# Tuning an antibody Fv against a CDGSH iron-sulfur domain

The surface covered by the binder combines strands, loops and the edge of a short helix, with charged side chains scattered among nonpolar ones. It belongs to a CDGSH iron-sulfur domain-containing protein from Actinomycetota. All structures and binding outcomes here are computed, not measured.

Target sequence: MSETTEGPTKVTLIPDGPLMVTGEVEICDNDGNVLRTASKISLCRCGHSEIKPYCDGAHKRNNFKA

Starting Fv: VH: EVQLVESGGGLVQPGGSLRLSCEASEIPFTELPSNWVRQAPGKGLEWVSIIDMDGDTDYADSVKGRFTISRDNSKNTMYLQMNSLRAEDTAVYYCARGADEKMFIFWGQGTLVTVSS VL: QSVLTQPPSVSAAPGQKVTISCSGSSSNIGRNAVSWYQQLPGTAPKLLIYDNSYRVSGIPDRFSGSKSGTSATLGITGLQTGDEADYYCGTWDDSLDGIVFGGGTKLTVL

HC and LC denote the binder's heavy and light chains, each numbered sequentially. Every candidate is made from, and compared with, the best design so far, called the template.

## LC S57K

LC S57, in CDR-L2, rests against target E50 and shares a backbone-to-backbone hydrogen bond with it. Replacing it with lysine leaves the prediction about level. Both contacts persist and no salt bridge appears, which suggests that the backbone does the work here.

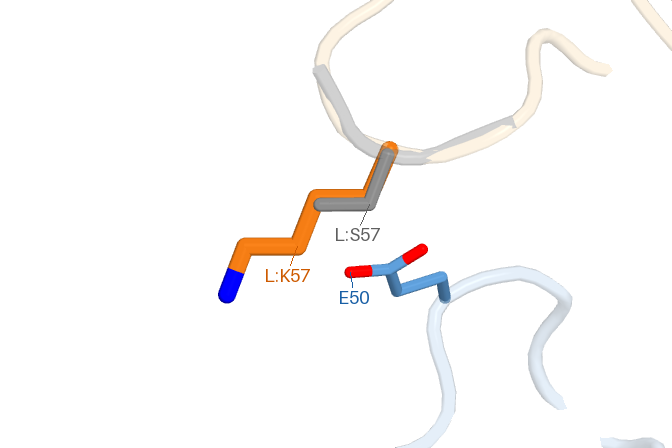
Close-up of LC S57K and target E50, with the old side chain gray, the new one orange and target residues blue. These views use one predicted model apiece and draw its polar contacts as dashes; the text counts only contacts that most of the models share.

## LC N32S

In CDR-L1, LC N32 only grazes target L35. The serine candidate is about as good a predicted binder as the template. The smaller residue makes no lasting contact, but there was probably little to lose.

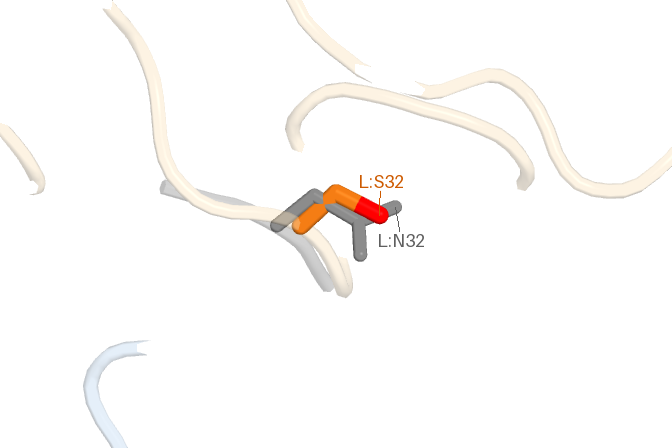
Close-up of LC N32S, with no target residue near enough to draw.

## HC D100N

HC D100, in CDR-H3, forms a salt bridge with target R36 and lies against target I41. With asparagine, predicted binding hardly moves. The neutral amide hydrogen-bonds to R36 and touches both residues, so a polar partner appears sufficient here.

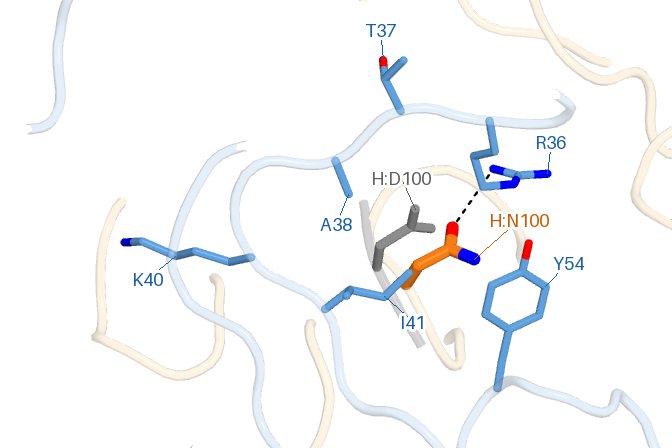
Close-up of HC D100N among target R36, K40, I41 and Y54.

## HC L32F + LC D94N

HC L32, in CDR-H1, sits against target C55 and D56, while LC D94, in CDR-L3, has no stable contact. This candidate comes out ahead in the prediction and becomes the template.

The phenylalanine extends its reach to target G57, and LC N94 stays clear of the target. Elsewhere, HC I50 meets target M1, while HC E31 loses its hydrogen bonds to target S42 and H59. A larger ring may cover this loop better, although the paired replacements cannot be credited separately.

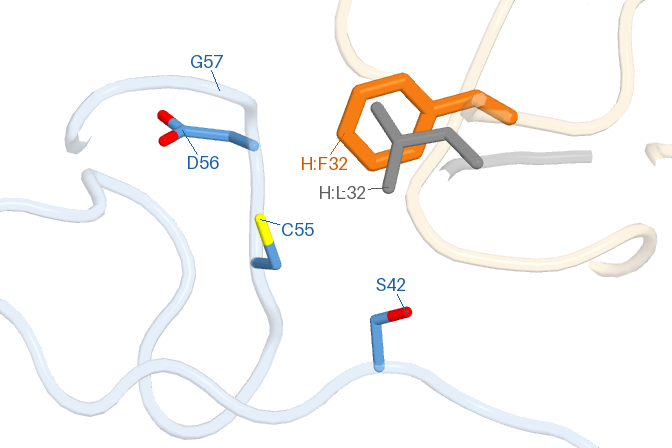
Close-up of HC L32F with target S42, C55, D56 and G57.

## LC D51K

LC D51, in CDR-L2, makes a salt bridge with target R36, hydrogen-bonds to target Y54 and touches target L35. Lysine gives a far poorer predicted binder and is discarded.

The complex can no longer be modelled with confidence, so the new contacts are unknown. A likely cause is that a long, positive side chain both removes the salt bridge and faces the positive R36.

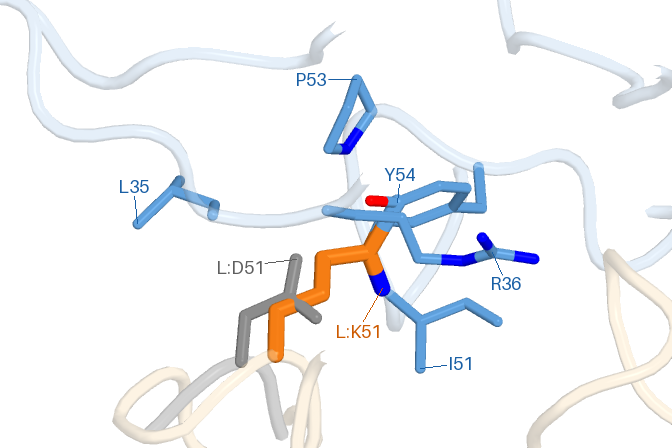
Close-up of LC D51K near target L35, R36, I51 and Y54.

## HC I105E + LC Y50L

HC I105, in CDR-H3, touches target I51. The framework residue LC Y50 lies across target I51, K52 and Y54 and hydrogen-bonds to the K52 backbone. The pair of replacements makes no clear predicted difference.

The glutamate still reaches I51, but the leucine retains only Y54. Meanwhile, HC E31 trades a salt bridge with target K60 for a backbone hydrogen bond to target S42. Such shifts may offset the tyrosine's lost contacts.

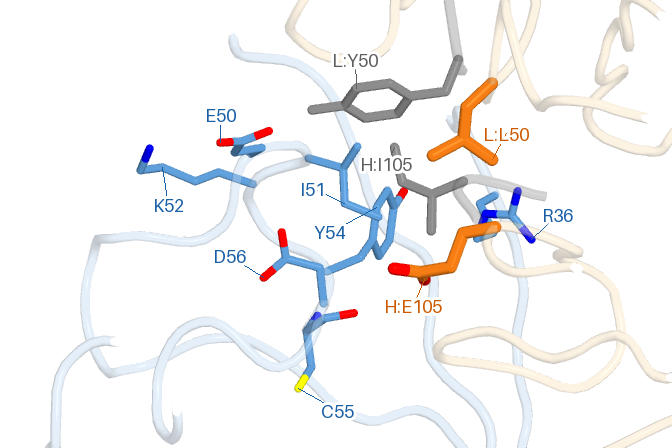
Close-up of HC I105E + LC Y50L with target I51, K52, Y54 and their neighbors.

## HC F106R

HC F106, at the end of CDR-H3, leans on target D56. Arginine comes out level in the prediction. It forms salt bridges with target E50 and D56 but also approaches the positive target R61. Repulsion and the cost of shedding water may cancel the attraction.

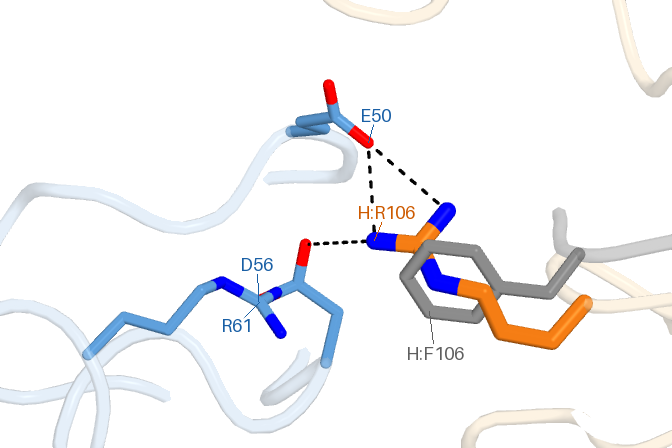
Close-up of HC F106R with target E50, D56 and R61.

## HC E31I + LC I99N

In the template, HC E31 of CDR-H1 forms a salt bridge with target K60, and LC I99 of CDR-L3 has no persistent contact. The result is a better predicted binder, and both replacements are carried forward.

The new isoleucine settles against target I14 and P18, and its backbone hydrogen-bonds to target S42. HC A99 also gains a backbone bond to S42, while LC N99 remains away from the target. Covering a nonpolar patch plausibly outweighs the lost salt bridge, though neither replacement is tested alone.

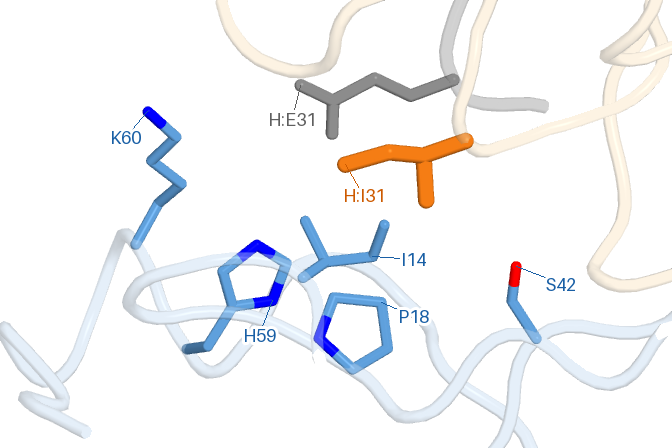
Close-up of HC E31I with target I14, P18, S42, H59 and K60.

## HC P33S

HC P33 follows the two replaced CDR-H1 residues and has no regular partner on the target. Serine puts the candidate ahead in the prediction and joins the template. It makes no lasting contact either, so contacts do not explain the gain. Removing proline's backbone constraint may let the loop settle more comfortably.

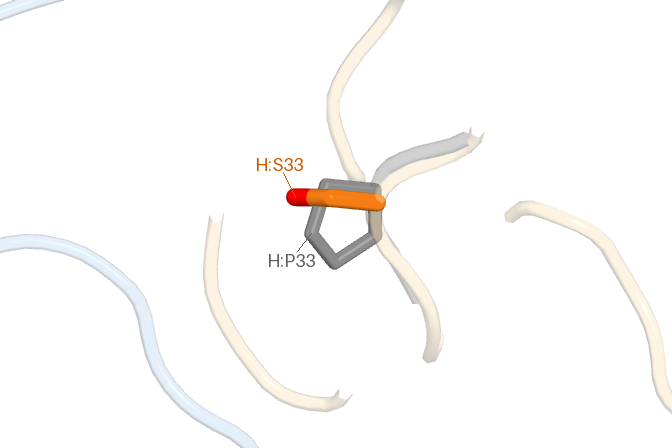
Close-up of HC P33S, with no target residue near enough to draw.

## HC D54E + HC I105Y

HC D54, in CDR-H2, forms a salt bridge with target K40, and HC I105 touches target I51. Enlarging both leaves predicted binding much the same. Glutamate preserves the bridge, while tyrosine keeps I51, reaches target D56 and hydrogen-bonds to target E50. These additions bring no evident net benefit.

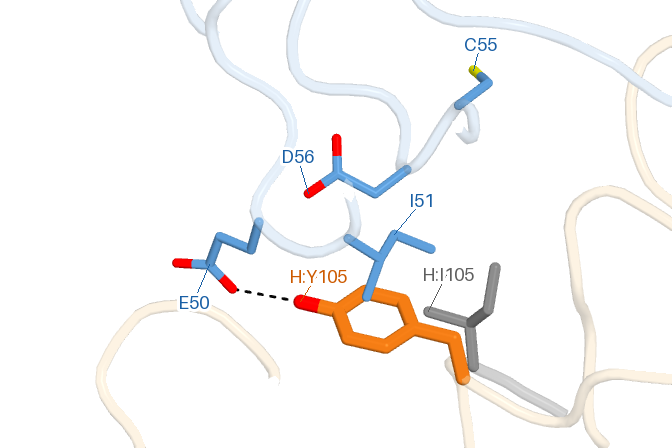
Close-up of HC I105Y with target E50, I51, C55 and D56.

## LC R31K + LC D97G

LC R31, in CDR-L1, has no stable contact, and LC D97, in CDR-L3, just brushes target S2. The candidate keeps pace with the template in the prediction. Neither new residue engages the target, consistent with both positions lying outside the main interface.

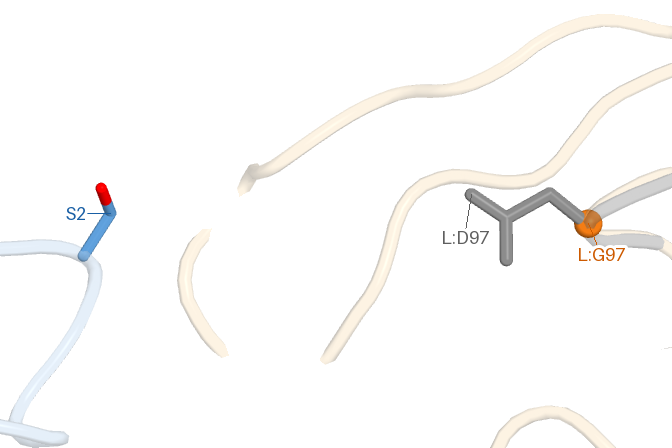
Close-up of LC D97G near target S2.

## HC I105S + LC D97V

These replacements alter HC I105, which meets target I51, and LC D97, which skims target S2. The prediction is essentially unchanged. Serine keeps only a faint touch on I51, and valine finds no partner. With glutamate and tyrosine also tolerated in other pairs, HC position 105 seems undemanding.

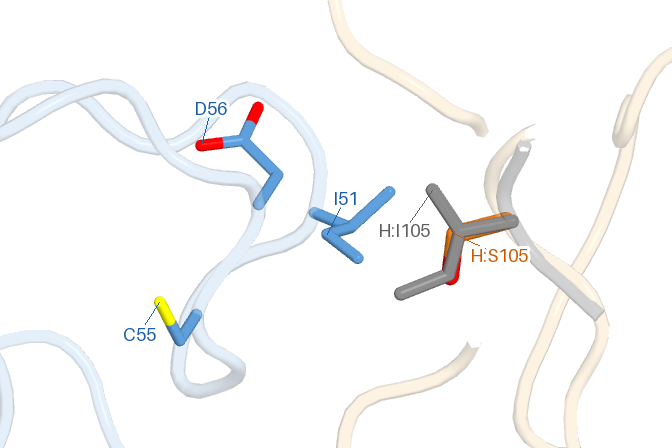
Close-up of HC I105S with target I51, C55 and D56.

## HC D52N + HC K102R

HC D52, in CDR-H2, touches target M1 and forms a salt bridge with target K40. HC K102, in CDR-H3, hydrogen-bonds to the backbone of target T37. The candidate is neither ahead nor behind in the prediction.

Both interactions fade, leaving asparagine in slight contact with K40 and arginine with target R36 and T37. HC D54 and D56 also pair with K40, which may make one acid dispensable.

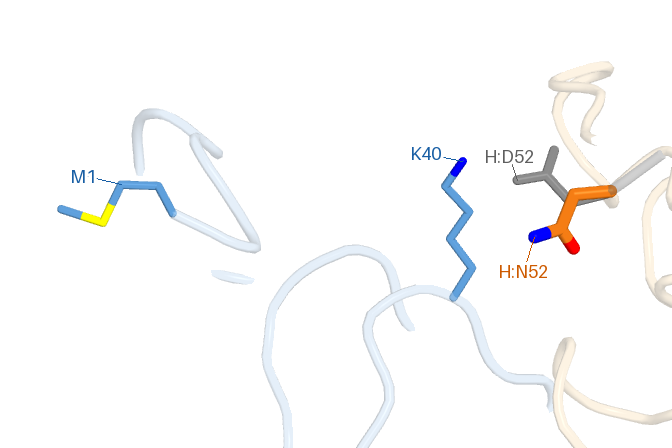
Close-up of HC D52N with target M1 and K40.

## HC D56Y + LC Y50D

HC D56, in CDR-H2, touches target M1 and forms a salt bridge with target K40. LC Y50 covers target I51, K52 and Y54, hydrogen-bonding to the backbones of I51 and K52. This candidate comes out behind in the prediction, so the template stands.

The new tyrosine only grazes K40, and the aspartate hardly reaches target R36 and Y54. Leucine at LC position 50 kept contact with Y54 and was tolerated, so losing nonpolar cover there may matter. The missing salt bridge could equally contribute.

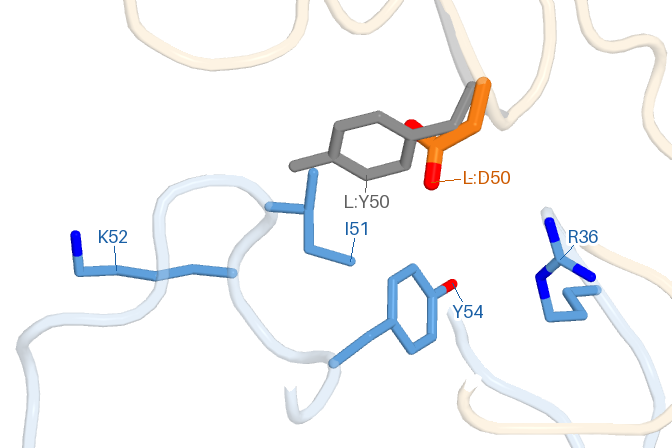
Close-up of LC Y50D with target R36, I51, K52 and Y54.

## HC I31P + HC F106I

HC I31 now touches target I14, P18 and M20 and has a backbone hydrogen bond to target S42, while HC F106 rests on target D56. Predicted binding holds steady with the two replacements.

Proline keeps P18 and the S42 bond, and isoleucine only skims D56. A nonpolar residue that preserves the backbone bond may therefore suffice at HC position 31.

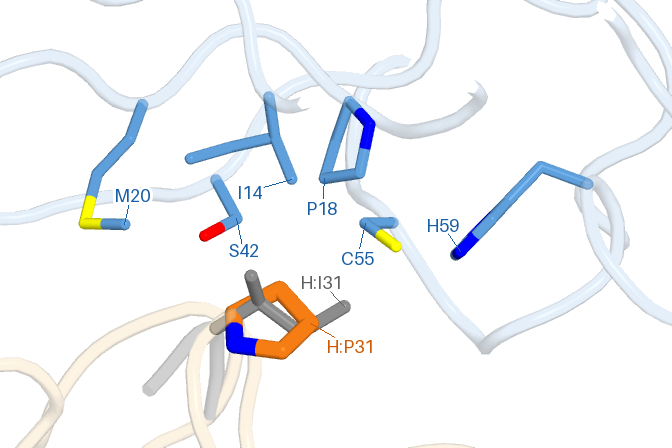
Close-up of HC I31P with target I14, P18, M20, S42 and their neighbors.

## HC T30D

HC T30, in CDR-H1, has only a glancing contact with target M20. Aspartate yields a comparable predicted binder. Its contact is just as faint, so the added charge probably stays in solvent.

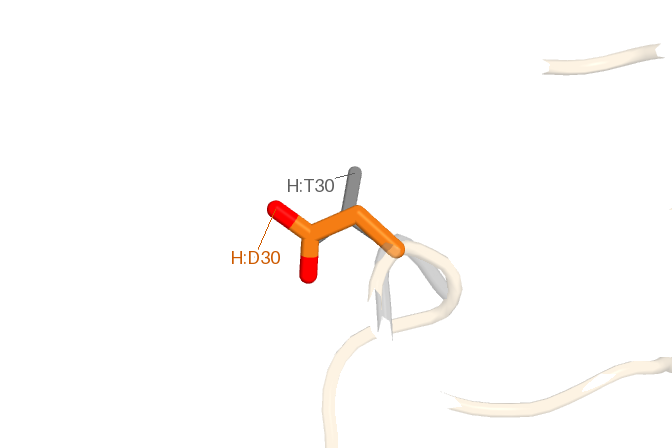
Close-up of HC T30D, with no target residue near enough to draw.

## HC M53L

HC M53, in CDR-H2, fits against target M20, K40 and I41. The leucine candidate is a poorer predicted binder and is not kept.

Leucine retains M20 and I41 but loses K40, and HC A99 loses contact with target Y54. Methionine's longer, flexible chain probably follows this surface better than a branched one, even though both are nonpolar.

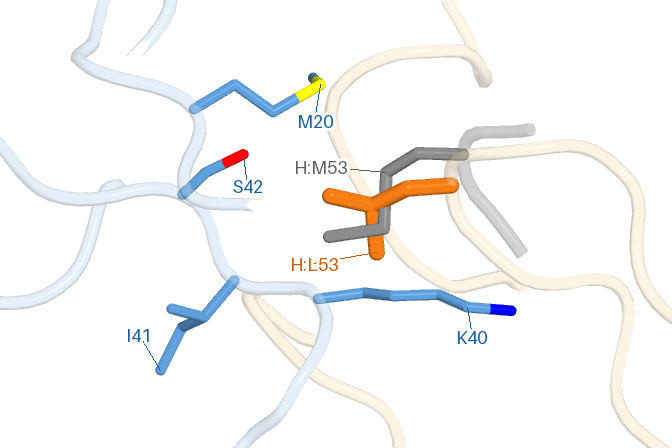
Close-up of HC M53L with target M20, K40, I41 and S42.

## The resulting design

The best design carries HC E31I + HC L32F + HC P33S + LC D94N + LC I99N. It is a far better predicted binder than the starting Fv, and its interface is modelled with confidence.

Final Fv: VH: EVQLVESGGGLVQPGGSLRLSCEASEIPFTIFSSNWVRQAPGKGLEWVSIIDMDGDTDYADSVKGRFTISRDNSKNTMYLQMNSLRAEDTAVYYCARGADEKMFIFWGQGTLVTVSS VL: QSVLTQPPSVSAAPGQKVTISCSGSSSNIGRNAVSWYQQLPGTAPKLLIYDNSYRVSGIPDRFSGSKSGTSATLGITGLQTGDEADYYCGTWDNSLDGNVFGGGTKLTVL

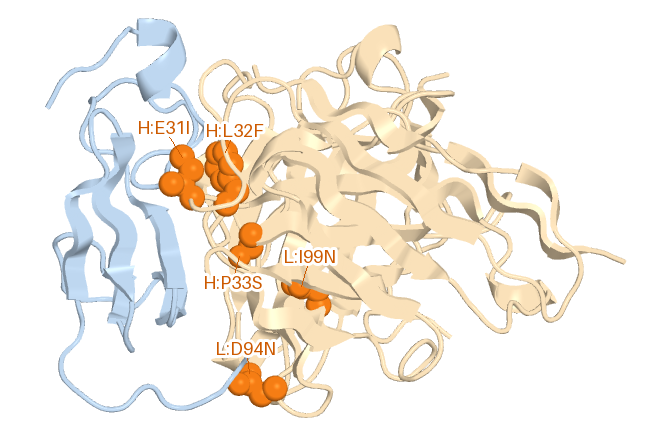
The whole final complex, with the target pale blue, the binder pale orange and side chains that differ from the start as orange spheres.

## What this target asks of a binder

The predictions favor an acid at LC position 51, facing target R36 and Y54, and methionine at HC position 53, against target M20, K40 and I41. These have the clearest support, because lone replacements at each site reduce predicted binding.

In CDR-H1, they favor serine over proline at HC position 33. With less certainty, since the evidence comes from pairs, they favor a nonpolar HC residue 31 over target P18 and an aromatic HC residue 32 against target C55 and D56.

The modelled interface also includes backbone hydrogen bonds to target S42 and E50, CDR-H2 acids around target K40, a polar HC residue 100 beside target R36, and a bulky LC residue 50 over target Y54. HC positions 30, 105 and 106 and LC positions 31, 32, 57 and 97 accept the replacements tried, without predicted gain.

The changes to avoid are lysine at LC position 51, leucine at HC position 53, and the combination HC D56Y + LC Y50D. Extra salt bridges need not help: the predictions appear to reward close nonpolar fit together with well-placed charge.